A tyrosine set in a loop, with arginines and serines around it, is the landmark of this site on a bacterial DUF4325 domain-containing protein. The binder is a 68-residue miniprotein that faces it with two helices. The structures and their effects on binding are all computed predictions, and nothing here has been measured.

Target: MKIINIRENFSRYPAGRYRADGPYNGEKFREELLVPALSEAIDKGEKVKVELDGVRGYNSSFLEEAFGGLVRSGKFASTRDLSERFEFVSTDKSLIEEIRGYMEEATPAVAQ

Starting binder: SKEELKREIRRLLRDIQEDFPFFMELIEEALEDDDDDDEEIEDIEEMSEILVNEYLRIMRLMEELRRQ

Modelled complex:
Amino acid sequence: MKIINIRENFSRYPAGRYRADGPYNGEKFREELLVPALSEAIDKGEKVKVELDGVRGYNSSFLEEAFGGLVRSGKFASTRDLSERFEFVSTDKSLIEEIRGYMEEATPAVAQ
Amino acid sequence: SKEELKREIRRLLRDIQEDFPFFMELIEEALEDDDDDDEEIEDIEEMSEILVNEYLRIMRLMEELRRQ
């Protein structure tokens, strides 16, 4: 199982949507951490574990671009229930619900 | 386009609204504890840089908007 710990592997306060917004933005997290981890996990029939605790806080632009942008990118449009390919670990259950909400609300590109 | 610039500026304003309270919290915690550690100082510095970048980005977009 691929594990991404955001505090250890990325930032103590992820913020911003695009690379122009700062160094630890949602576009960077999506493209450099989520996409490679998810690609490998899908090939192996596994989930990606995302450990959310230990971070000072999460900016909503960051979360929506990282996870909603993942769905919008269409890179995984052939994968059913993409949101369920993640195991989110946090004591803050509303944070997990927010992240899953962004993925559910996003519209993927059509695969085929 | 002019509408895309306005949307981006409004997004950055919302980002400041979300980020600024964390910065205030960090400052208040530091004021209540006379023995700040290095991690707390680093967090304050990082949040300050985030807010500065958001402000500077808005100013650049406002300049671009005026040119259109």

That tyrosine is the target's Tyr13. Each round makes swaps in the parent sequence, the best binder so far. Swapped residues are always the binder's, and the partners they touch are the target's.

Round one combines R11Q, D15R, E18R and R57K. Arg11 lies against Arg17 and Tyr18 and pairs with Asp21, Asp15 and Glu18 hydrogen bond to Ser61 and Ser60 respectively, and Arg57 grazes Ala20 and Asp21. The swaps leave the predicted hold looser than the parent's. No reliable pose emerges. Turning acids into arginines beside an arginine-rich surface is a plausible cause, though no swap is isolated.

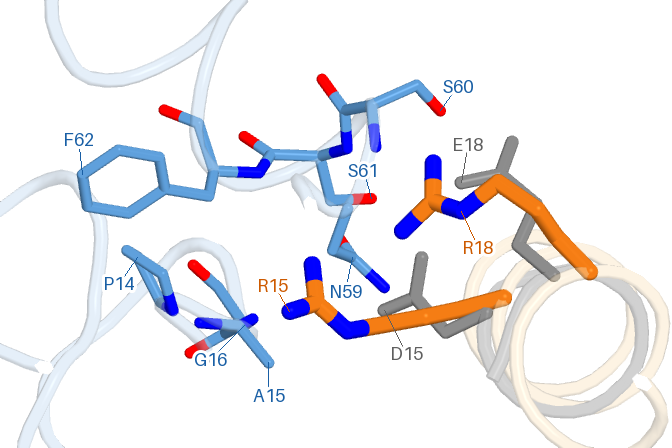
D15R and E18R laid onto the parent's pose near Asn59, Ser60 and Ser61, with old side chains gray, new ones orange and target residues blue. Dashes in these pictures mark polar contacts in a single prediction; a bond that most other predictions lack is treated as absent in the text.

Round two tries R11Q again, with D19A, E39D and I50V. Asp19 hydrogen bonds to Tyr13 and Asn59, Glu39 pairs with Arg7, and Ile50 rests on Tyr13 and Ala15. The target is expected to be bound about as well as before, so the parent stays. Gln11 moves to Ser61, Ala19 keeps only its packing on Tyr13, Asp39 adds a salt bridge to Arg12, and Val50 retains its partners. Gains and losses may cancel.

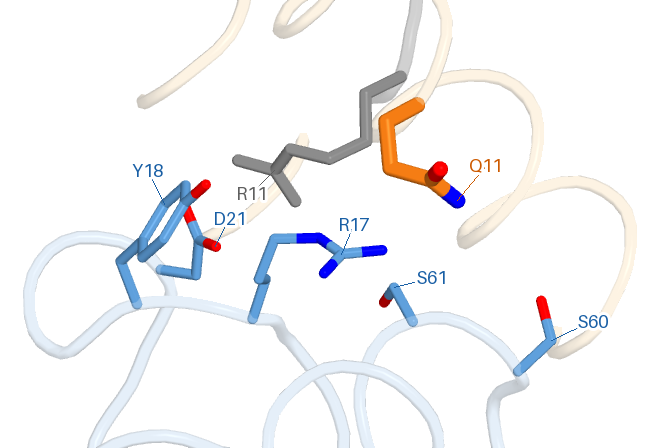
R11Q with the target's Arg17, Tyr18, Asp21, Ser60 and Ser61.

In round three, E8M replaces a glutamate close to the like-charged Asp21, and R57V shortens the arginine at that same edge. The modelled bond is about as strong as the parent's, which is retained. The variant's placement is uncertain, so this says little about either position.

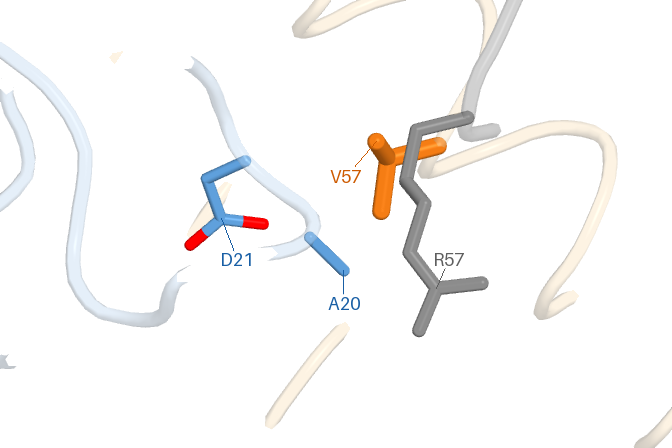
R57V beside the target's Ala20 and Asp21.

Round four brings D19L, D43Q, E46Q and R57H. Besides changing Asp19 and Arg57, it replaces Asp43, which pairs with Arg12, and Glu46, which has no steady partner. The predicted hold loosens, and the binder finds no dependable position. Shedding so much negative charge near the target's arginines may be responsible.

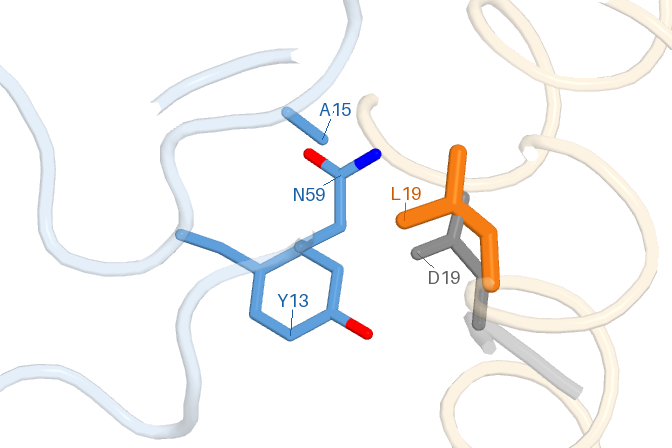
D19L with the target's Tyr13, Ala15 and Asn59.

Round five pairs E40L and E54Q on the second helix, where Glu40 has no regular contact and Glu54 just brushes Asn59. The target is predicted to be bound better, and this becomes the parent sequence. Leu40 only grazes Arg56, Gln54 has no lasting partner, and the binder's Ile50 eases off Ala15. These contacts do not explain the gain.

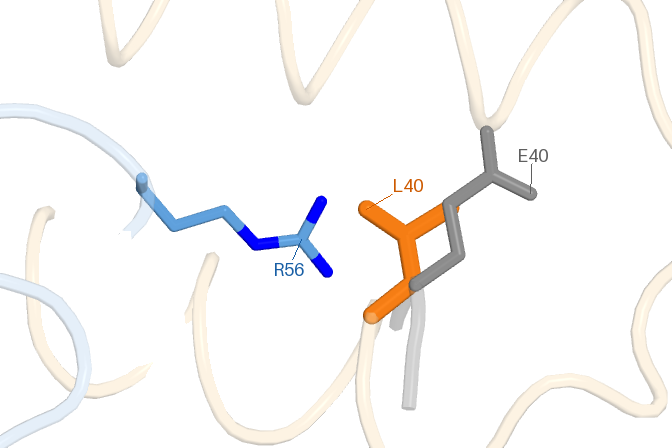
E40L near the target's Arg56.

Round six makes D19P and I50V, replacing the aspartate bonded to Tyr13 and Asn59 and an isoleucine now only lightly touching Tyr13 and Ala15. The computed bond is weaker, with no trustworthy pose. Proline is the likelier culprit, since it disrupts a helix and Val50 was tolerated in round two.

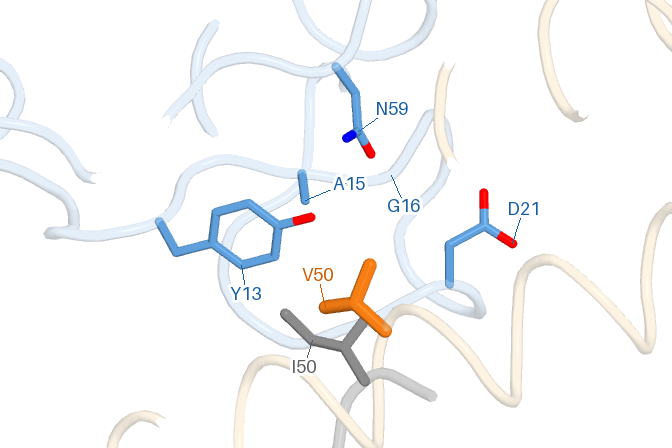
I50V among the target's Tyr13, Ala15, Gly16, Asp21 and Asn59.

Round seven is E18D alone, shortening the glutamate that hydrogen bonds to the side chain and backbone of Ser60. The predicted hold stays about as it was, and the swap is not kept. Asp18 simply rests against Ser60, and the binder shifts: its Glu8 hydrogen bonds to Tyr18 and its Asp15 pairs with Arg17, while its Arg11 loses Asp21 and nears Arg72. One set of polar contacts seems to be traded for an equivalent one.

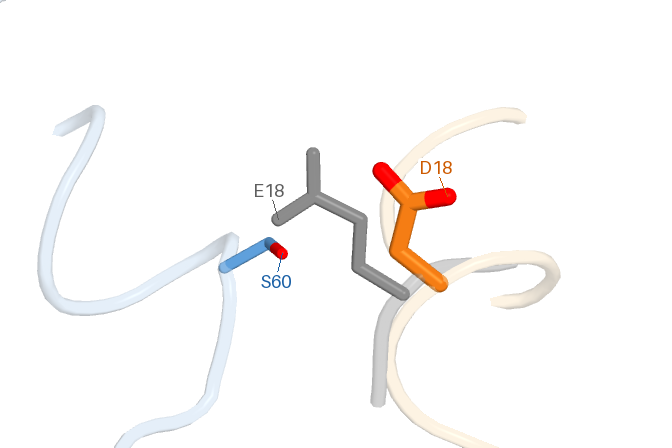
E18D at the target's Ser60, with the old binder laid onto the new pose.

Round eight, E18V, puts a branched hydrocarbon in place of the same Ser60-bonded glutamate. The target is expected to be bound worse, and the pose is unresolved. Valine cannot accept a hydrogen bond from the serine, and it also suits a helix poorly.

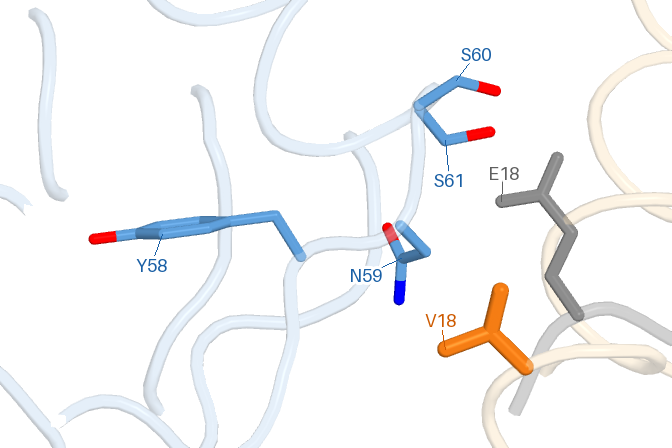
E18V by the target's Tyr58, Asn59, Ser60 and Ser61.

Round nine offers Ser60 a longer, helix-friendly hydrocarbon instead of the glutamate, with E18L. The modelled bond is again weaker than the parent's, without a settled pose. That points to the missing carboxylate more than to helix stability.

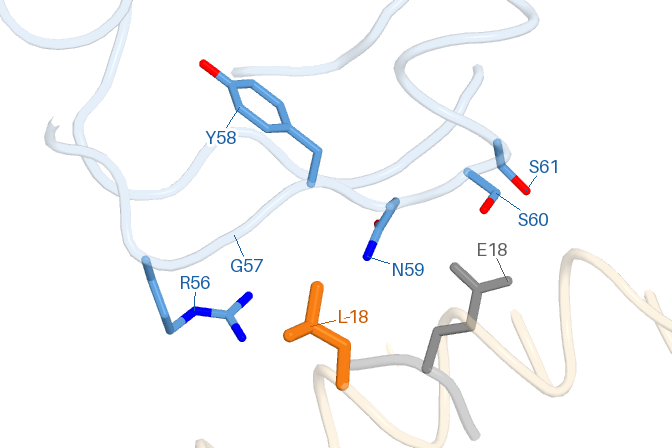
E18L along the target's stretch from Arg56 to Ser61.

In round ten, E18A cuts Ser60's partner back to a methyl group. The predicted hold is far looser, and no convincing arrangement appears. Alanine presumably gives up both the polar interaction and whatever surface contact the larger residues could supply.

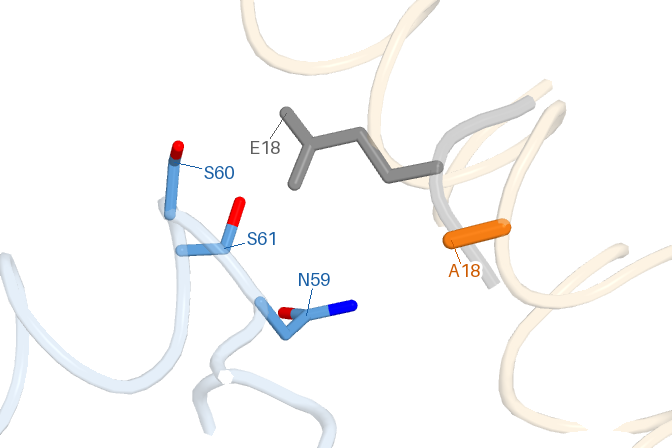
E18A facing the target's Asn59, Ser60 and Ser61.

Round eleven turns to E29F, replacing the glutamate that forms a salt bridge with Arg56. The target is predicted to be bound worse, and the binder cannot be placed with assurance. An aromatic ring can stack on arginine, but here it apparently does not make up for the charge.

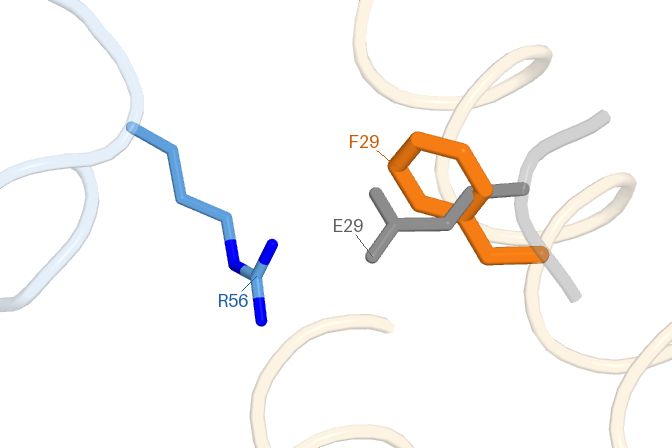
E29F next to the target's Arg56.

Round twelve, E18K, reverses the charge on the residue bonded to Ser60. The computed bond is weaker and the pose indeterminate. Lysine is long and polar, yet its side chain cannot accept hydrogen bonds, which fits a preference for an acid here.

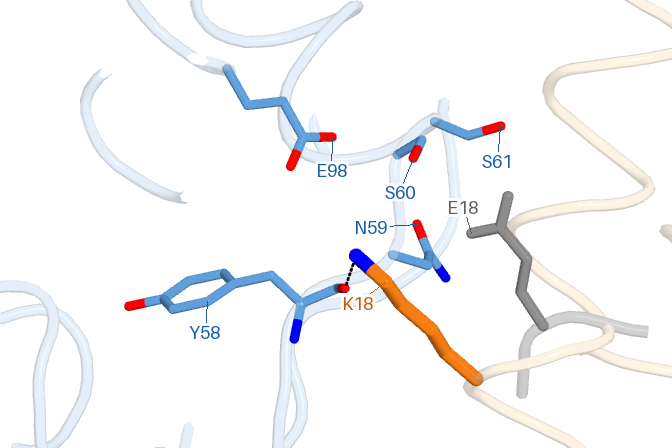
E18K with the target's Tyr58, Asn59, Ser60, Ser61 and Glu98.

Round thirteen combines D19R and E29D, changing the partner of Tyr13 and Asn59 and the partner of Arg56. The predicted hold is far looser, with no credible pose. A bulky cation may crowd the Tyr13 loop, or the shorter acid may fall short of Arg56; the two cannot be separated.

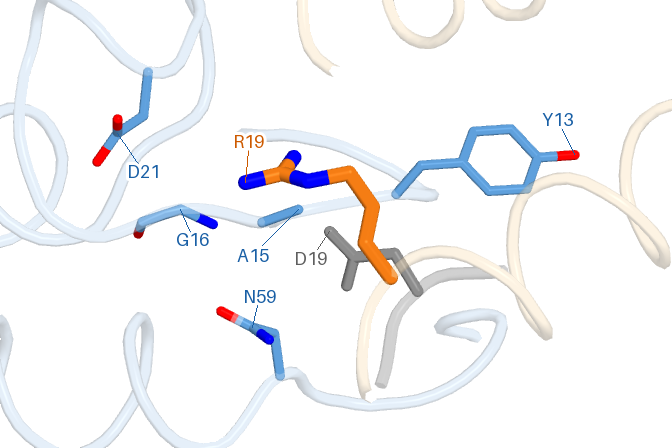
D19R amid the target's Tyr13, Ala15, Gly16, Asp21 and Asn59.

Round fourteen joins E18D, E39D, E46I and I50V. In the parent, Glu18 bonds to Ser60, Glu39 pairs with Arg7 and leans on Arg12, Glu46 skims Arg12, and Ile50 skims Tyr13 and Ala15. The target is expected to be bound far better, and all four swaps enter the parent sequence. The binder shifts as in round seven, leaving Asp18 just touching Ser60. Asp39 pairs with Arg12, Ile46 settles on Tyr13, and Val50 fits against Ala15, Gly16 and Asp21. Closer nonpolar packing on the loop probably helps. Only E46I is new, but it is not tested alone, so the credit belongs to the combination.

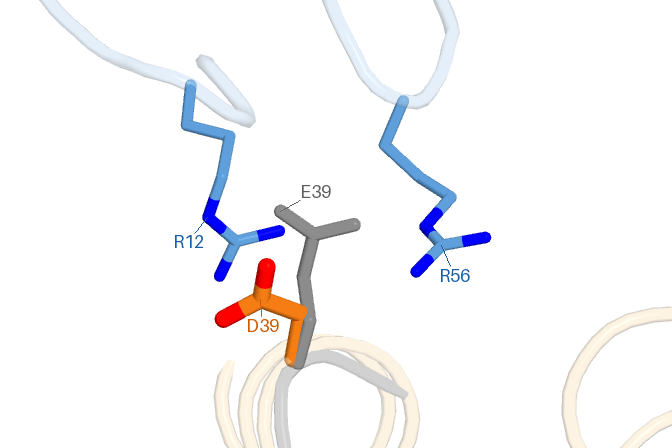
E39D with the target's Arg12 and Arg56, the old binder laid onto the new pose.

Round fifteen makes R11H and D15N. Arg11 now lies against Arg17 and close to Arg72, while Asp15 pairs with Arg17 and rests on Ser61. The modelled bond is far weaker, and no clear pose survives. Losing the salt bridge is a likely cause, though the histidine may contribute.

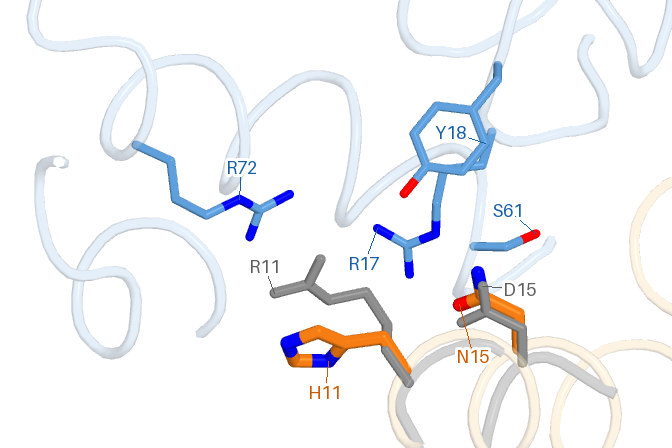
R11H and D15N laid onto the parent's pose near the target's Arg17, Tyr18, Ser61 and Arg72.

In round sixteen, L12T replaces a leucine that only brushes Tyr18. The predicted hold tightens, and the swap is carried forward. Thr12 has no steady partner, so the effect looks indirect. The binder's Arg11 and Asp18 gain hydrogen bonds to Tyr18 and Ser60 respectively, and its Glu29 pairs with Arg56 again, while its Asp19 lets go of the Ser60 backbone.

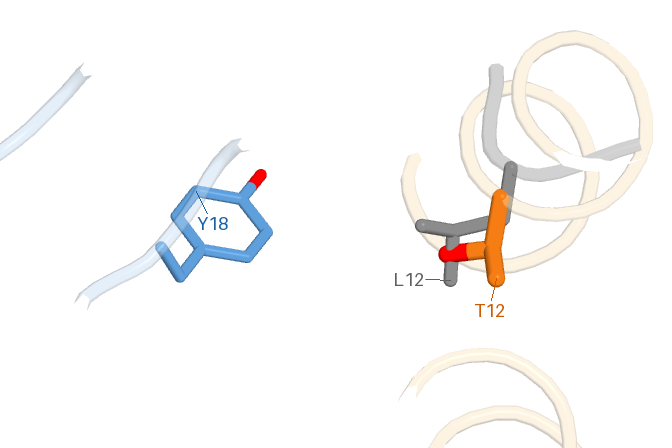
L12T beside the target's Tyr18.

Round seventeen is Q54I, at a glutamine now in glancing contact with Asp21 and Ser61. The target is predicted to be bound far worse, and the pose becomes unreliable. Such light contacts hardly account for this, but a rigid, branched hydrocarbon may fit badly among polar neighbours.

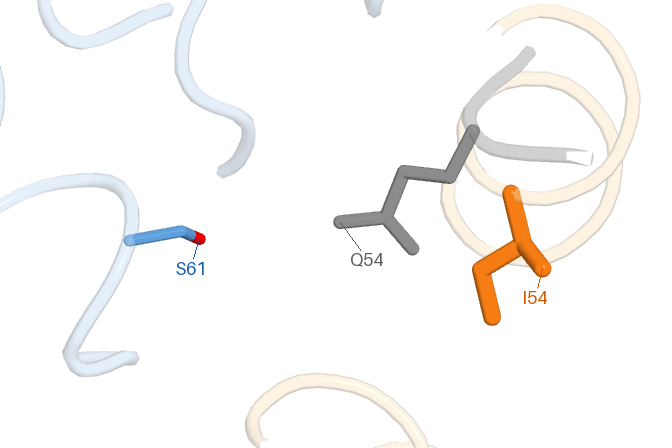
Q54I laid onto the parent's pose near the target's Ser61.

Round eighteen, I46Y, enlarges the residue resting on Tyr13. The computed bond is stronger, and the swap is kept. Tyr46 lies along Ala15, Gly22, Pro23 and Tyr24 and hydrogen bonds to the backbone of Ala15 and Tyr24. Elsewhere the binder's Leu26 meets Tyr13, its Leu40 meets Arg56 and its Asn53 bonds to the Asp21 backbone, while its Asp18 and Glu29 lose their bonds to Ser60 and Arg56. A ring with a polar tip likely suits a loop that offers both packing surface and exposed backbone.

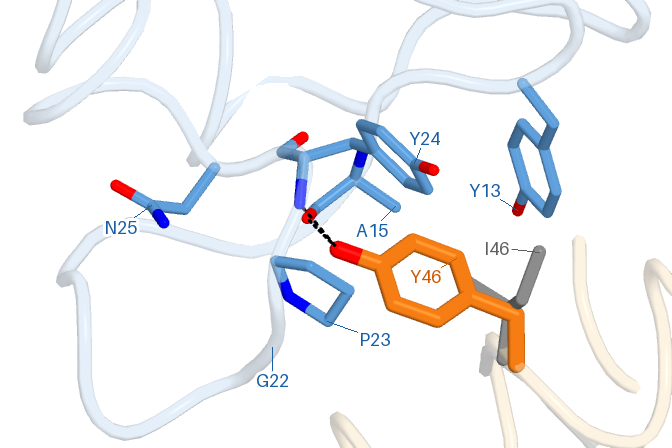
I46Y with the target's Tyr13, Ala15 and the stretch from Gly22 to Asn25.

This variant is the best overall, predicted to bind far better than the start and with a confidently modelled interface. It carries L12T, E18D, E39D, E40L, E46Y, I50V and E54Q.

Final binder: SKEELKREIRRTLRDIQDDFPFFMELIEEALEDDDDDDDLIEDIEYMSEVLVNQYLRIMRLMEELRRQ

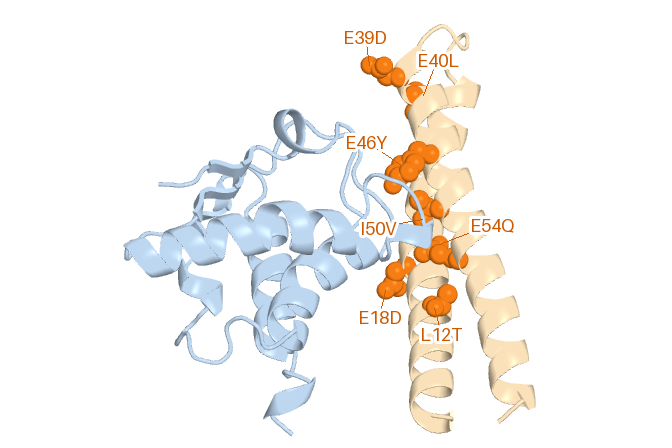
The whole final complex, target pale blue and binder pale orange, with side chains that differ from the start as orange spheres.

The predictions favor a nonpolar core bordered by acids. The binder's Phe22, Leu26 and Met47 cover the target's Tyr13, a compact Val50 fits against Ala15 and Gly16, and tyrosine at binder position 46 reaches the backbone of the adjoining loop. The binder's Asp39, Glu42 and Asp43 answer the target's Arg12, with Asp43 also engaging Arg56, and its Asp15 answers Arg17. At the edge, the binder's Glu8, Arg11, Asn53 and Arg57 supply polar partners for the target's Tyr18, Ala20 and Asp21.

The models also prefer an acid at binder position 18, glutamate over phenylalanine at 29, threonine over leucine at 12 and glutamine over isoleucine at 54, even though none of these makes a steady contact in the final complex. They argue against hydrophobic or basic residues at 18 and, less certainly because those swaps came in groups, against removing the charge at 15 or putting proline or a bulky side chain at 19.